A tyrosine sits on one of the strands of bleomycin resistance protein, offering a broad aromatic ring to anything that lands there. Nearby are loops carrying glycines, prolines and phenylalanines, and a helix bearing a lysine. This patch is the target site for a nanobody, which we will alter one variant at a time. Every structure and binding outcome here comes from computation, not measurement.

Target sequence: MFSIEQAKQMAKRLRASLESRNQAVTHSTALETVAHQLGYKDWNTASAMLPLEDTQPAITFDKAIPILRMFDETKAREFYLDFLGFSVEFEHRFEADLPLYLGITRNGLQLHLSEHHGDASPGSTIFVPMQNIELLRDELQGKRYGYGRPDIVHQGWGQVLEVYDPFGNRIRFCQS

Starting nanobody: EVQLVESGGGLVQAGGSLRLSCVASGITIEDNVMAWYRQPPGNERDWVATIDKETTFYADSVKGRFTVSRDNAKNTLYLQMNSLEPEDTATYYCWDQNNQIWGQGTLVTVSS

The predicted pose of the binder on its target:
């Protein structure tokens, strides 16, 4: 929802844009135009109905980040980085001999991989809605090493591309 | 043609042991990531164990009781199952992760 200050800034930008095109308008005309775009009959009504600013904080959530159990750093990197094309975002190990925690990302999908027993059970499945699933299938099938040639299975609820990691985890990519 | 053929399933009393075999043909499994899965009656397929070269990983429910191994000369994957419990009753499947091929499954029934 727009605040009064945001609506005023829209009007200022509108006026500057029109002036640069040799079509100057008054400040009042720009305000009335913005009010109409926001669905109010005039600026007096818009300024009475719009909040002065965001009136209260709200609880918001970002995307969930699944934590998957891994048992070997080298095999996890081969599968998730080399095969699935993820990049390392961060890695953490308290000491050289202690369990690794790895943050990985690809095109908006974030996963954490943990050697810590308590962080995740092995054999987890995650469901990943996506677009252009055929491009992913073609990419994975074009990689001529180690982890197979997964293919799309058509279900009544969508196209599914399922891959298994070396630790029993499954990633179920789906395009509806 | 690439095939994985499981054998060695059967009926066993609780506390008993079985050894499952998975013979591969059309591929060499020595360098592949191989795994065992099981499907209890009426349930989804669950991961049991993975072997990659010398490294093995086990689901918590079977750790200490089951051992995955392979004989590269025979191109065969094994699952030694000890101290069997009724909850281990399932169809057991061999999985080659590199080729993404399942075996046909072998049924294990553990009676009380």
């Amino acid at each position: 929802m727009f605040s009064i200050e945001q609506a005023k800034q829209m009007a200022k930008r509108l006026r500057a844009s029109l002036e640069s095109r040799n079509q100057a308008v008054t400040h009042s005309t720009a305000l009335e135009t913005v009010a109409h775009q926001l669905g109010y009959k005039d600026w007096n009504t818009a300024s009475a109905m719009l909040p002065l600013e965001d009136t209260q904080p709200a609880i918001t959530f970002d995307k969930a980040i699944p934590i998957l159990r891994m048992f070997d750093e080298t095999k996890a990197r081969e599968f998730y980085l080399d095969f699935l094309g993820f990049s390392v975002e961060f890695e953490h190990r308290f000491e050289a001999d202690l369990p690794l925690y790895l943050g990985i990302t690809r095109n908006g999908l974030q996963l954490h991989l943990s050697e810590h027993h308590g962080d995740a059970s092995p054999g987890s499945t995650i469901f990943v809605p996506m677009q252009n699933i055929e491009l992913l299938r073609d990419e994975l099938q074009g990689k001529r090493y180690g982890y197979g040639r997964p293919d799309i299975v058509h279900q009544g609820w969508g196209q599914v591309l399922e891959v298994y990691d070396p630790f029993g985890n499954r990633i179920r990519f789906c395009q509806s | 043609e690439v095939q994985l053929v499981e054998s060695g399933g059967g009926l066993v009393q609780a506390g008993g042991s079985l050894r499952l075999s998975c013979v591969a043909s059309g591929i060499t499994i020595e360098d592949n990531v191989m795994a065992w899965y099981r499907q209890p009656p009426g349930n989804e397929r669950d991961w049991v164990a993975t072997i990659d070269k010398e490294t093995t990983f086990y689901a918590d429910s079977v750790k200490g009781r089951f051992t995955v191994s392979r004989d590269n000369a025979k191109n065969t994957l094994y699952l030694q199952m000890n101290s069997l419990e009724p909850e281990d009753t399932a169809t057991y499947y061999c999985w080659d992760q590199n080729n993404q091929i399942w075996g046909q499954g072998t049924l294990v029934t553990v009676s009380s």

Numbering runs sequentially along each chain, without an antibody scheme. In the starting model, the nanobody's Tyr37, Trp95 and Trp102 gather around that tyrosine, the target's Tyr164. Framework residue Trp47 lies against the target's Phe71, Pro122, Phe167 and Gly168. All changes are to the nanobody, and each is made on the best design so far.

## Variant 1: Gln100Trp

Gln100Trp is predicted to match the starting design. In CDR3, the glutamine hydrogen-bonds to the backbone of the target's Tyr147 and rests on Gly148. Tryptophan loses that bond but spreads over Gly148, Pro150, Val163 and Tyr164. The trade appears even, and the change is not kept.

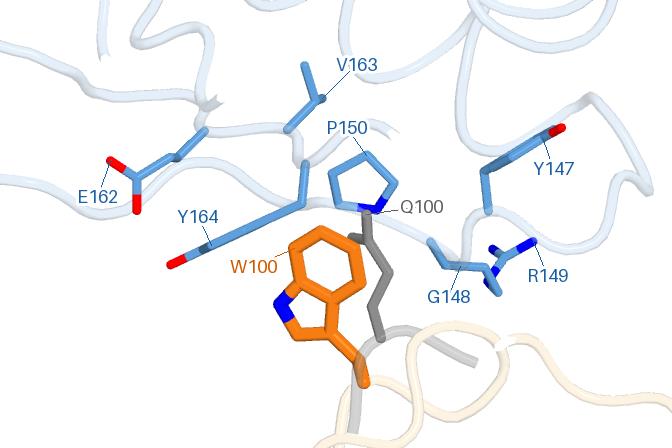
Gln100Trp near the target's Tyr147, Gly148 and Tyr164, with the old side chain gray, the new one orange and target residues blue. Only one of the repeated predictions is pictured each time, with dashes for its possible hydrogen bonds; the text counts only contacts that most of the models share.

## Variant 2: Phe57Ser

Phe57Ser weakens predicted binding. This CDR2 phenylalanine lies against the target's Phe71, Asp72 and Phe167. With serine, the model cannot place the nanobody reliably, probably because a small polar group leaves that largely aromatic patch uncovered. Phe57 stays.

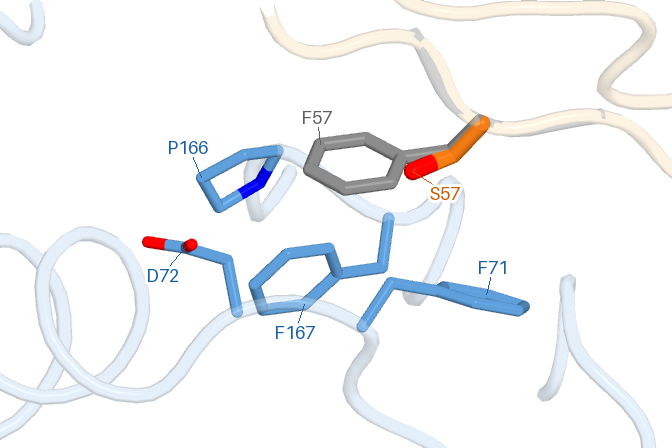
Phe57Ser laid onto the earlier design's pose, beside the target's Phe71, Asp72 and Phe167.

## Variant 3: Thr55Tyr and Gln97Met

The way I see it, Thr55Tyr with Gln97Met is a large gain for predicted binding. In CDR2, Thr55 has no lasting contact, whereas tyrosine reaches the target's Asp72 and Lys75. In CDR3, Gln97 hydrogen-bonds to the backbone of the target's Tyr164 and touches Pro166, while methionine settles against Tyr147 instead. The nanobody's Asp60 also picks up the target's His117.

A ring can lie along a lysine's carbon chain, and flexible methionine fits well against aromatics, so either change could contribute. Both go into the new best design.

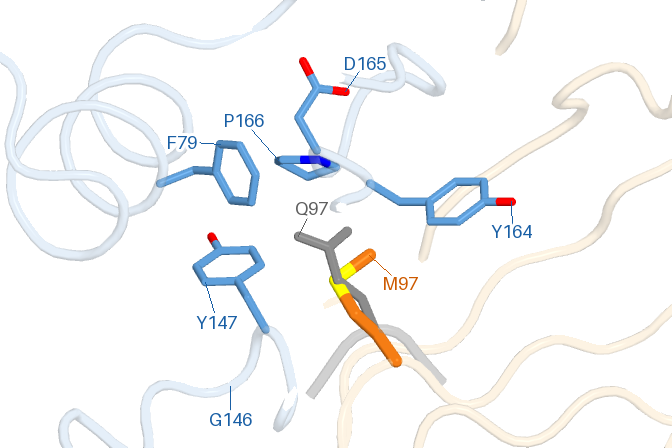
Gln97Met among the target's Tyr147, Tyr164 and Pro166.

## Variant 4: Asn98Tyr

Let's talk about Asn98Tyr. It makes little difference to predicted binding. The CDR3 asparagine touches only the target's Gly146. Tyrosine extends across Tyr145, Gly146, Gly148 and Arg149, and its backbone hydrogen-bonds to that of Arg149. The contacts don't explain why this brings no gain. Asn98 remains.

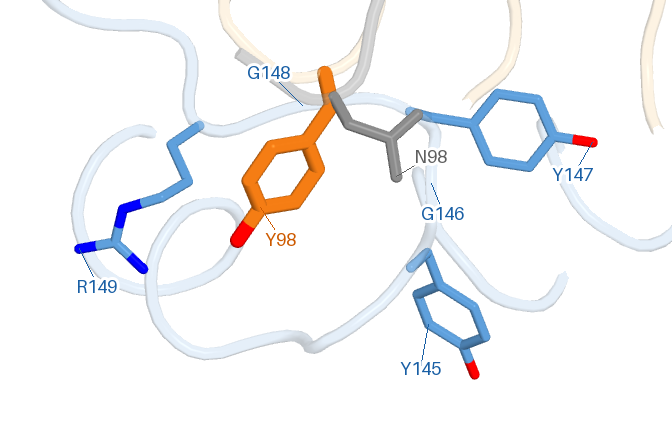
Asn98Tyr beside the target's loop from Tyr145 to Arg149.

## Variant 5: Phe57Tyr

With Phe57Tyr, the nanobody likely ranks far below the best design so far. Phe57 now touches the target's Lys75 as well as Phe71, Asp72 and Phe167, but the tyrosine version has no dependable pose. The only addition is a hydroxyl, which may lack room or a hydrogen-bond partner here. The change is dropped.

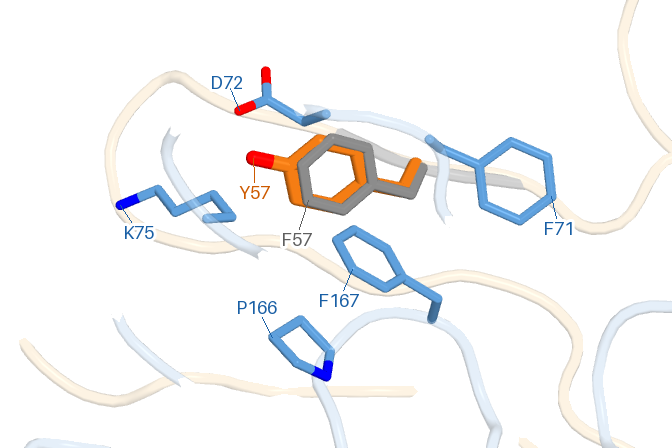
Phe57Tyr near the target's Phe71, Asp72, Lys75 and Phe167.

## Variant 6: Val33Arg and Phe57Leu

The pair Val33Arg and Phe57Leu is predicted to underperform the best design so far, and the nanobody docks differently. Val33, in CDR1, only grazes the target's Gly146, while arginine lies on Tyr164. Leu57 meets the target's Tyr147 and Pro166, away from the phenylalanine's Phe71 and Phe167. Either the long charged side chain or the loss of the ring could prompt the move. Neither is kept.

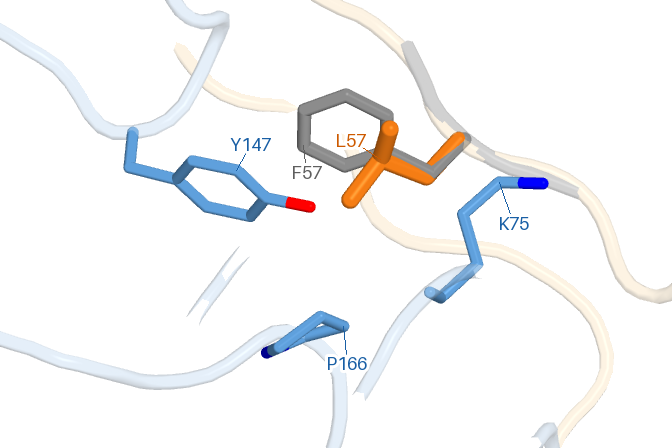
Phe57Leu with the old binder laid onto the new pose, near the target's Lys75, Tyr147 and Pro166.

## Variant 7: Gln100Lys

Gln100Lys sharply weakens predicted binding. In the best design so far, the glutamine just brushes the target's Gly148, Arg149 and Pro150, yet lysine leaves the docking uncertain. Those light contacts can't account for so large a loss, though a positive charge near Arg149 might. The change is discarded.

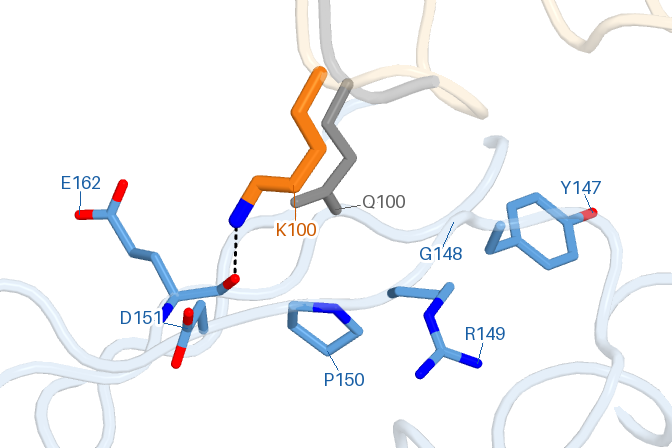
Gln100Lys near the target's Gly148, Arg149, Pro150 and Glu162.

## Variant 8: Asp52Trp and Met97Trp

As I read it, Asp52Trp with Met97Trp is a large loss for predicted binding. Asp52, in CDR2, forms a salt bridge with the target's Lys75, despite the like-charged Glu78 nearby, and Met97 rests on the target's Tyr147. With both replaced, no trustworthy pose emerges. The missing charge pair, the added bulk or both may be responsible, and the originals stay.

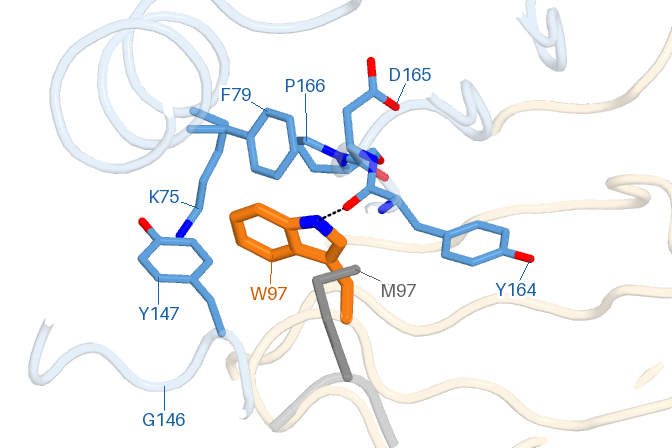
Met97Trp near the target's Tyr147, Tyr164 and Pro166.

## Variant 9: Phe57Ile and Ala59Val

Let's talk about Phe57Ile and Ala59Val. Together they leave predicted binding about the same. Isoleucine keeps the ring's partners on the target: Phe71, Asp72, Lys75 and Phe167. Also in CDR2, valine presses on the target's Pro122, which alanine only skims. Elsewhere, Val33 settles onto the target's Gly146, while Trp47 loses Pro122 and Asp60 loses His117.

Position 57 can evidently manage with a nonpolar side chain that has no ring, at least alongside Val59. The pair is not carried forward.

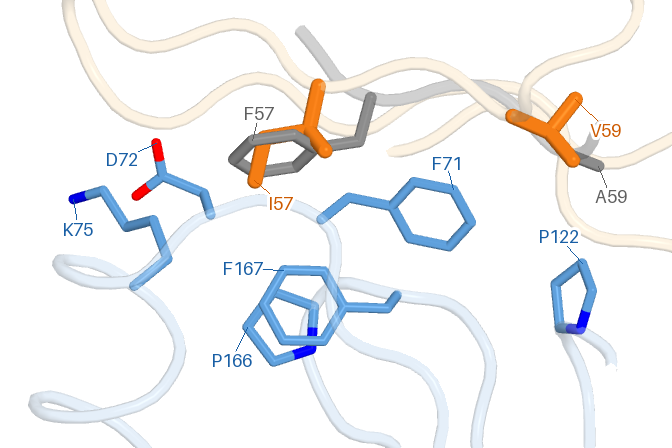
Phe57Ile and Ala59Val against the target's Phe71, Lys75, Pro122 and Phe167.

## Variant 10: Asn98Thr

With Asn98Thr, the nanobody likely ranks above the best design so far. Like asparagine, threonine touches the target's Gly146, but it also hydrogen-bonds to that residue's backbone. The nanobody's Val33 closes onto Gly146 too. Glycine leaves its backbone accessible, and a short hydroxyl side chain seems to suit it better than the tyrosine tried earlier. Thr98 is kept.

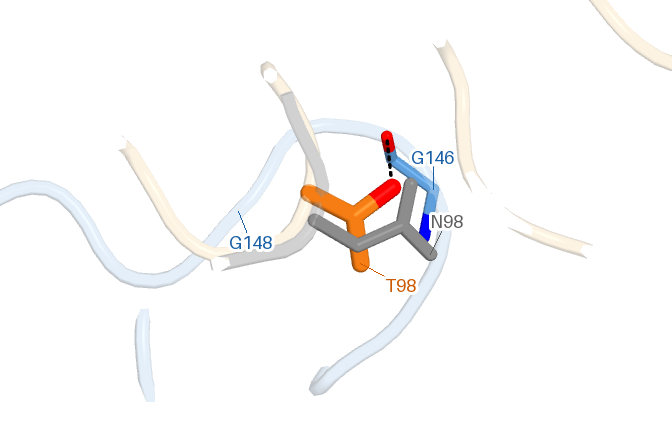
Asn98Thr beside the target's Gly146 and Gly148.

## Variant 11: Asn99Asp and Gln100Trp

Asn99Asp with Gln100Trp is predicted to outperform the best design so far. Neither residue at CDR3 position 99 holds a steady contact. At 100, glutamine's glancing touches on the target's Tyr147 through Pro150 and Glu162 give way to tryptophan lying on Gly148 and Tyr164.

That packing looks useful, but Gln100Trp alone was neutral in the starting design. The gain could reflect the changes made since, or an indirect effect of Asp99. Both changes are carried forward.

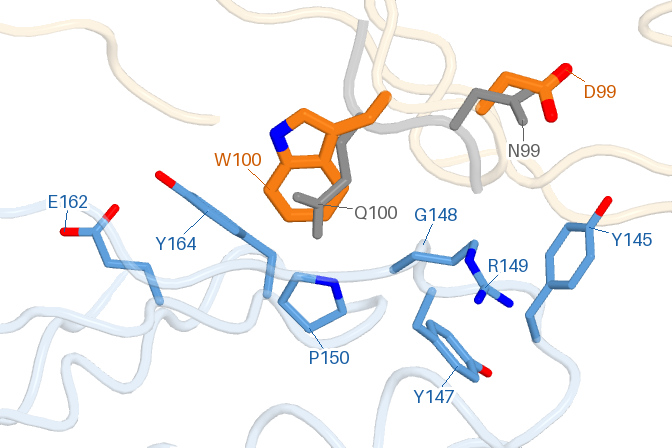
Asn99Asp and Gln100Trp near the target's Gly148, Arg149 and Tyr164.

## Variant 12: Tyr55Asn and Phe57Ile

Tyr55Asn with Phe57Ile greatly weakens predicted binding. Asn55 hydrogen-bonds to the target's Lys75 but gives up the tyrosine's packing on Asp72 and Lys75. Ile57 retains the target's Asp72, Lys75, Pro166 and Phe167 but loses Phe71. The nanobody's Trp47 and Asp60 both leave Pro122, for Pro166 and Phe71 respectively, and its Glu54 approaches the target's like-charged Glu78.

Since Ile57 was tolerated before, I suspect the loss of Tyr55, although the surrounding sequence differs. Neither change stays.

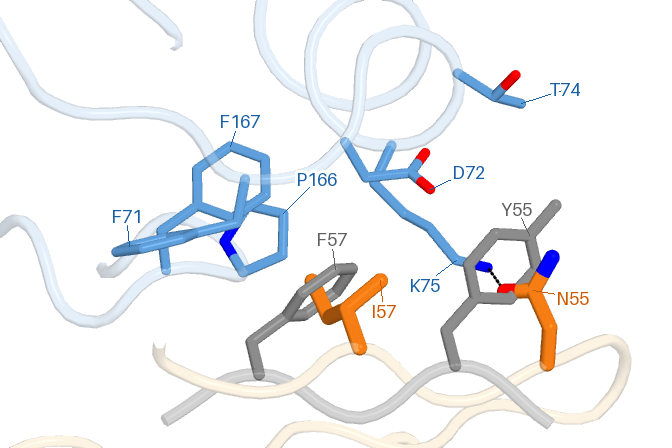
Tyr55Asn and Phe57Ile near the target's Phe71, Asp72, Lys75 and Phe167.

## Variant 13: Tyr55Gly and Met97Phe

To my eye, Tyr55Gly with Met97Phe is a major loss for predicted binding. Tyr55 covers the target's Asp72 and Lys75, and Met97 by now leans on the target's Tyr164. The variant finds no convincing pose. Glycine has no side chain to offer the lysine, and a rigid phenyl ring may fit poorly where methionine can bend. The effects can't be separated, and both changes are dropped.

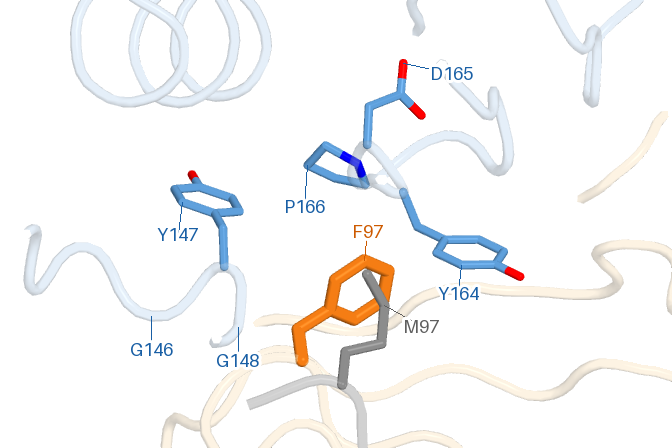
Met97Phe near the target's Tyr147, Tyr164 and Pro166.

## Variant 14: Thr50Leu and Trp100Leu

Let's talk about Thr50Leu and Trp100Leu. Together they badly hurt predicted binding, and the pose becomes uncertain. Thr50, in CDR2, touches the target's Pro166 and hydrogen-bonds to its backbone, a bond leucine's side chain cannot make. At 100, leucine offers less surface than the tryptophan spanning the target's Gly148 and Tyr164. Either loss could matter, and both originals remain.

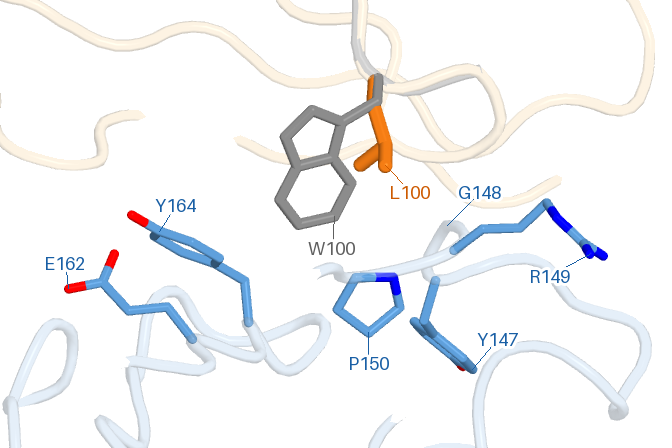
Trp100Leu laid onto the earlier design's pose, near the target's Gly148 and Tyr164.

## Variant 15: Tyr55Ile and Tyr58Glu

With Tyr55Ile and Tyr58Glu, the nanobody likely ranks below the best design so far. Isoleucine scarcely reaches the target's Lys75 and no longer meets Asp72. At CDR2 position 58, both tyrosine and glutamate merely graze the target's Phe71. The contacts point toward lost reach at 55, though the new charge may contribute. The pair is set aside.

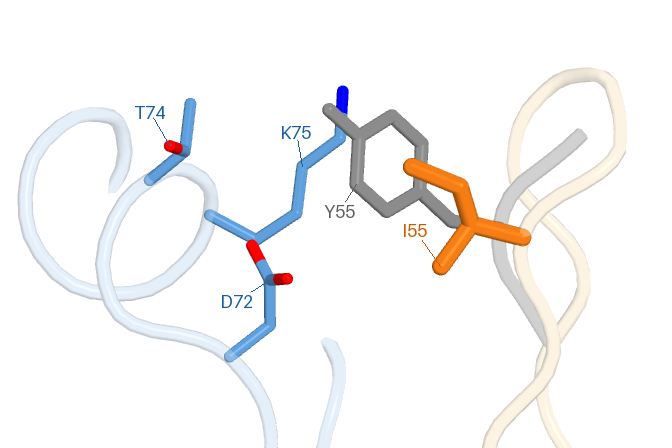
Tyr55Ile beside the target's Asp72, Thr74 and Lys75.

## Variant 16: Asp52Gly and Phe57Ala

The combination of Asp52Gly and Phe57Ala is predicted to fall far short of the best design so far. Glycine abandons the salt bridge to the target's Lys75, and alanine keeps only Phe71 of the ring's partners.

The nanobody shifts, with Val33 moving from the target's Gly146 to Lys75 and Pro166, and Tyr37 meeting Tyr164. Trp47 loses the target's Phe71, and Thr50 loses its bond to Pro166. The original side chains seem to help hold CDR2 in position, and both stay.

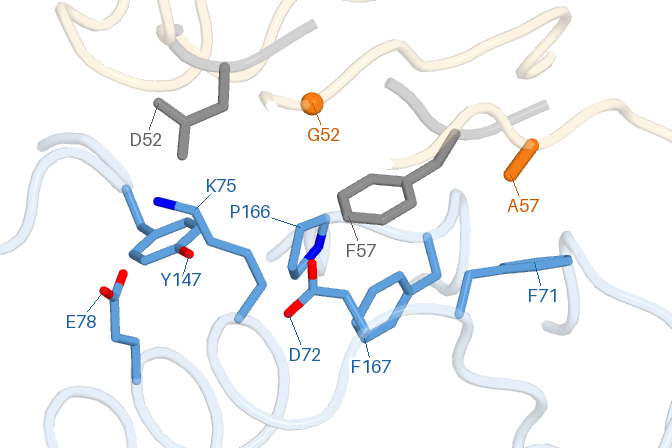
Asp52Gly and Phe57Ala near the target's Phe71, Lys75, Glu78 and Phe167.

## Variant 17: Ala59Pro

Ala59Pro leaves predicted binding essentially unchanged. Proline rests on the target's Pro122, which alanine hardly touches, but the nanobody's Asp60 loses its own contact there. As in the Val59 variant, one residue seems simply to take over from another. Ala59 stays.

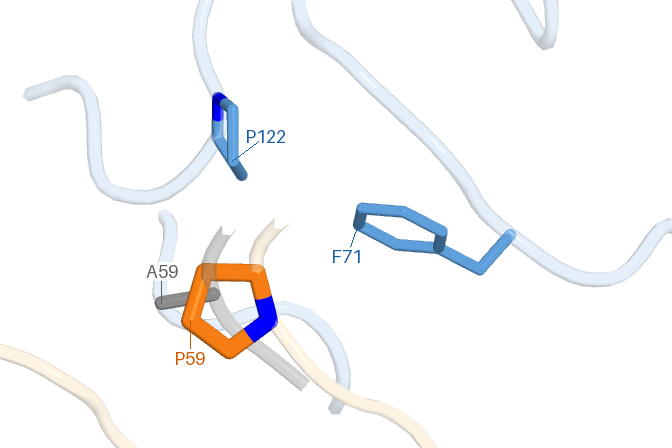
Ala59Pro beside the target's Phe71 and Pro122.

## What this target wants

The best design overall is variant 11, carrying Thr55Tyr, Gln97Met, Asn98Thr, Asn99Asp and Gln100Trp. It is predicted to bind far better than the start, with a confidently modelled interface.

Final nanobody: EVQLVESGGGLVQAGGSLRLSCVASGITIEDNVMAWYRQPPGNERDWVATIDKEYTFYADSVKGRFTVSRDNAKNTLYLQMNSLEPEDTATYYCWDMTDWIWGQGTLVTVSS

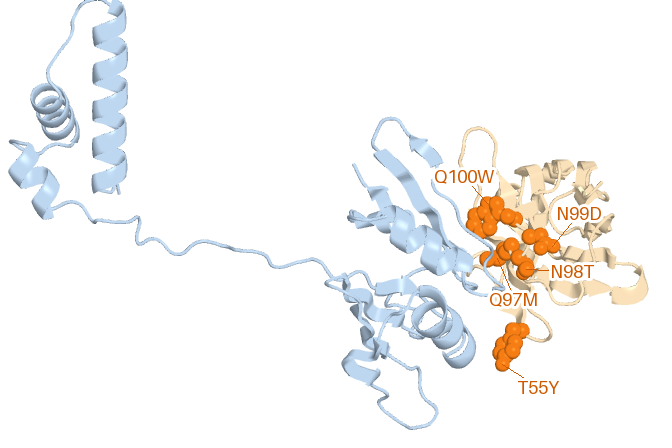
The final complex, with the target pale blue, the nanobody pale orange and side chains that differ from the start as orange spheres.

Around the target's Phe71 and Phe167, the predictions favor nonpolar cover from the nanobody's Trp47 and Phe57. Isoleucine can stand in at 57 in one setting, but serine and tyrosine fare poorly. At the target's Lys75, they favor a negative charge at 52 and a long aromatic side chain at 55, though neither position is tested alone. The nanobody's Asp60 adds a salt bridge to the target's Arg69.

The target's Tyr164 takes hydrophobic company from Trp95, Met97 and Trp100, while its backbone at Gly146 and Pro166 accepts short hydrogen-bonding side chains, Thr98 and Thr50. Asp99 accompanies a gain without any clear role at the interface.

The predictions argue against lysine at 100. More tentatively, because these changes come in pairs, they disfavor bulky rings at 97, smaller residues at 55, and removing Asp52 or Thr50. Extra contact alone, as with Tyr98 or Pro59, brings no predicted gain.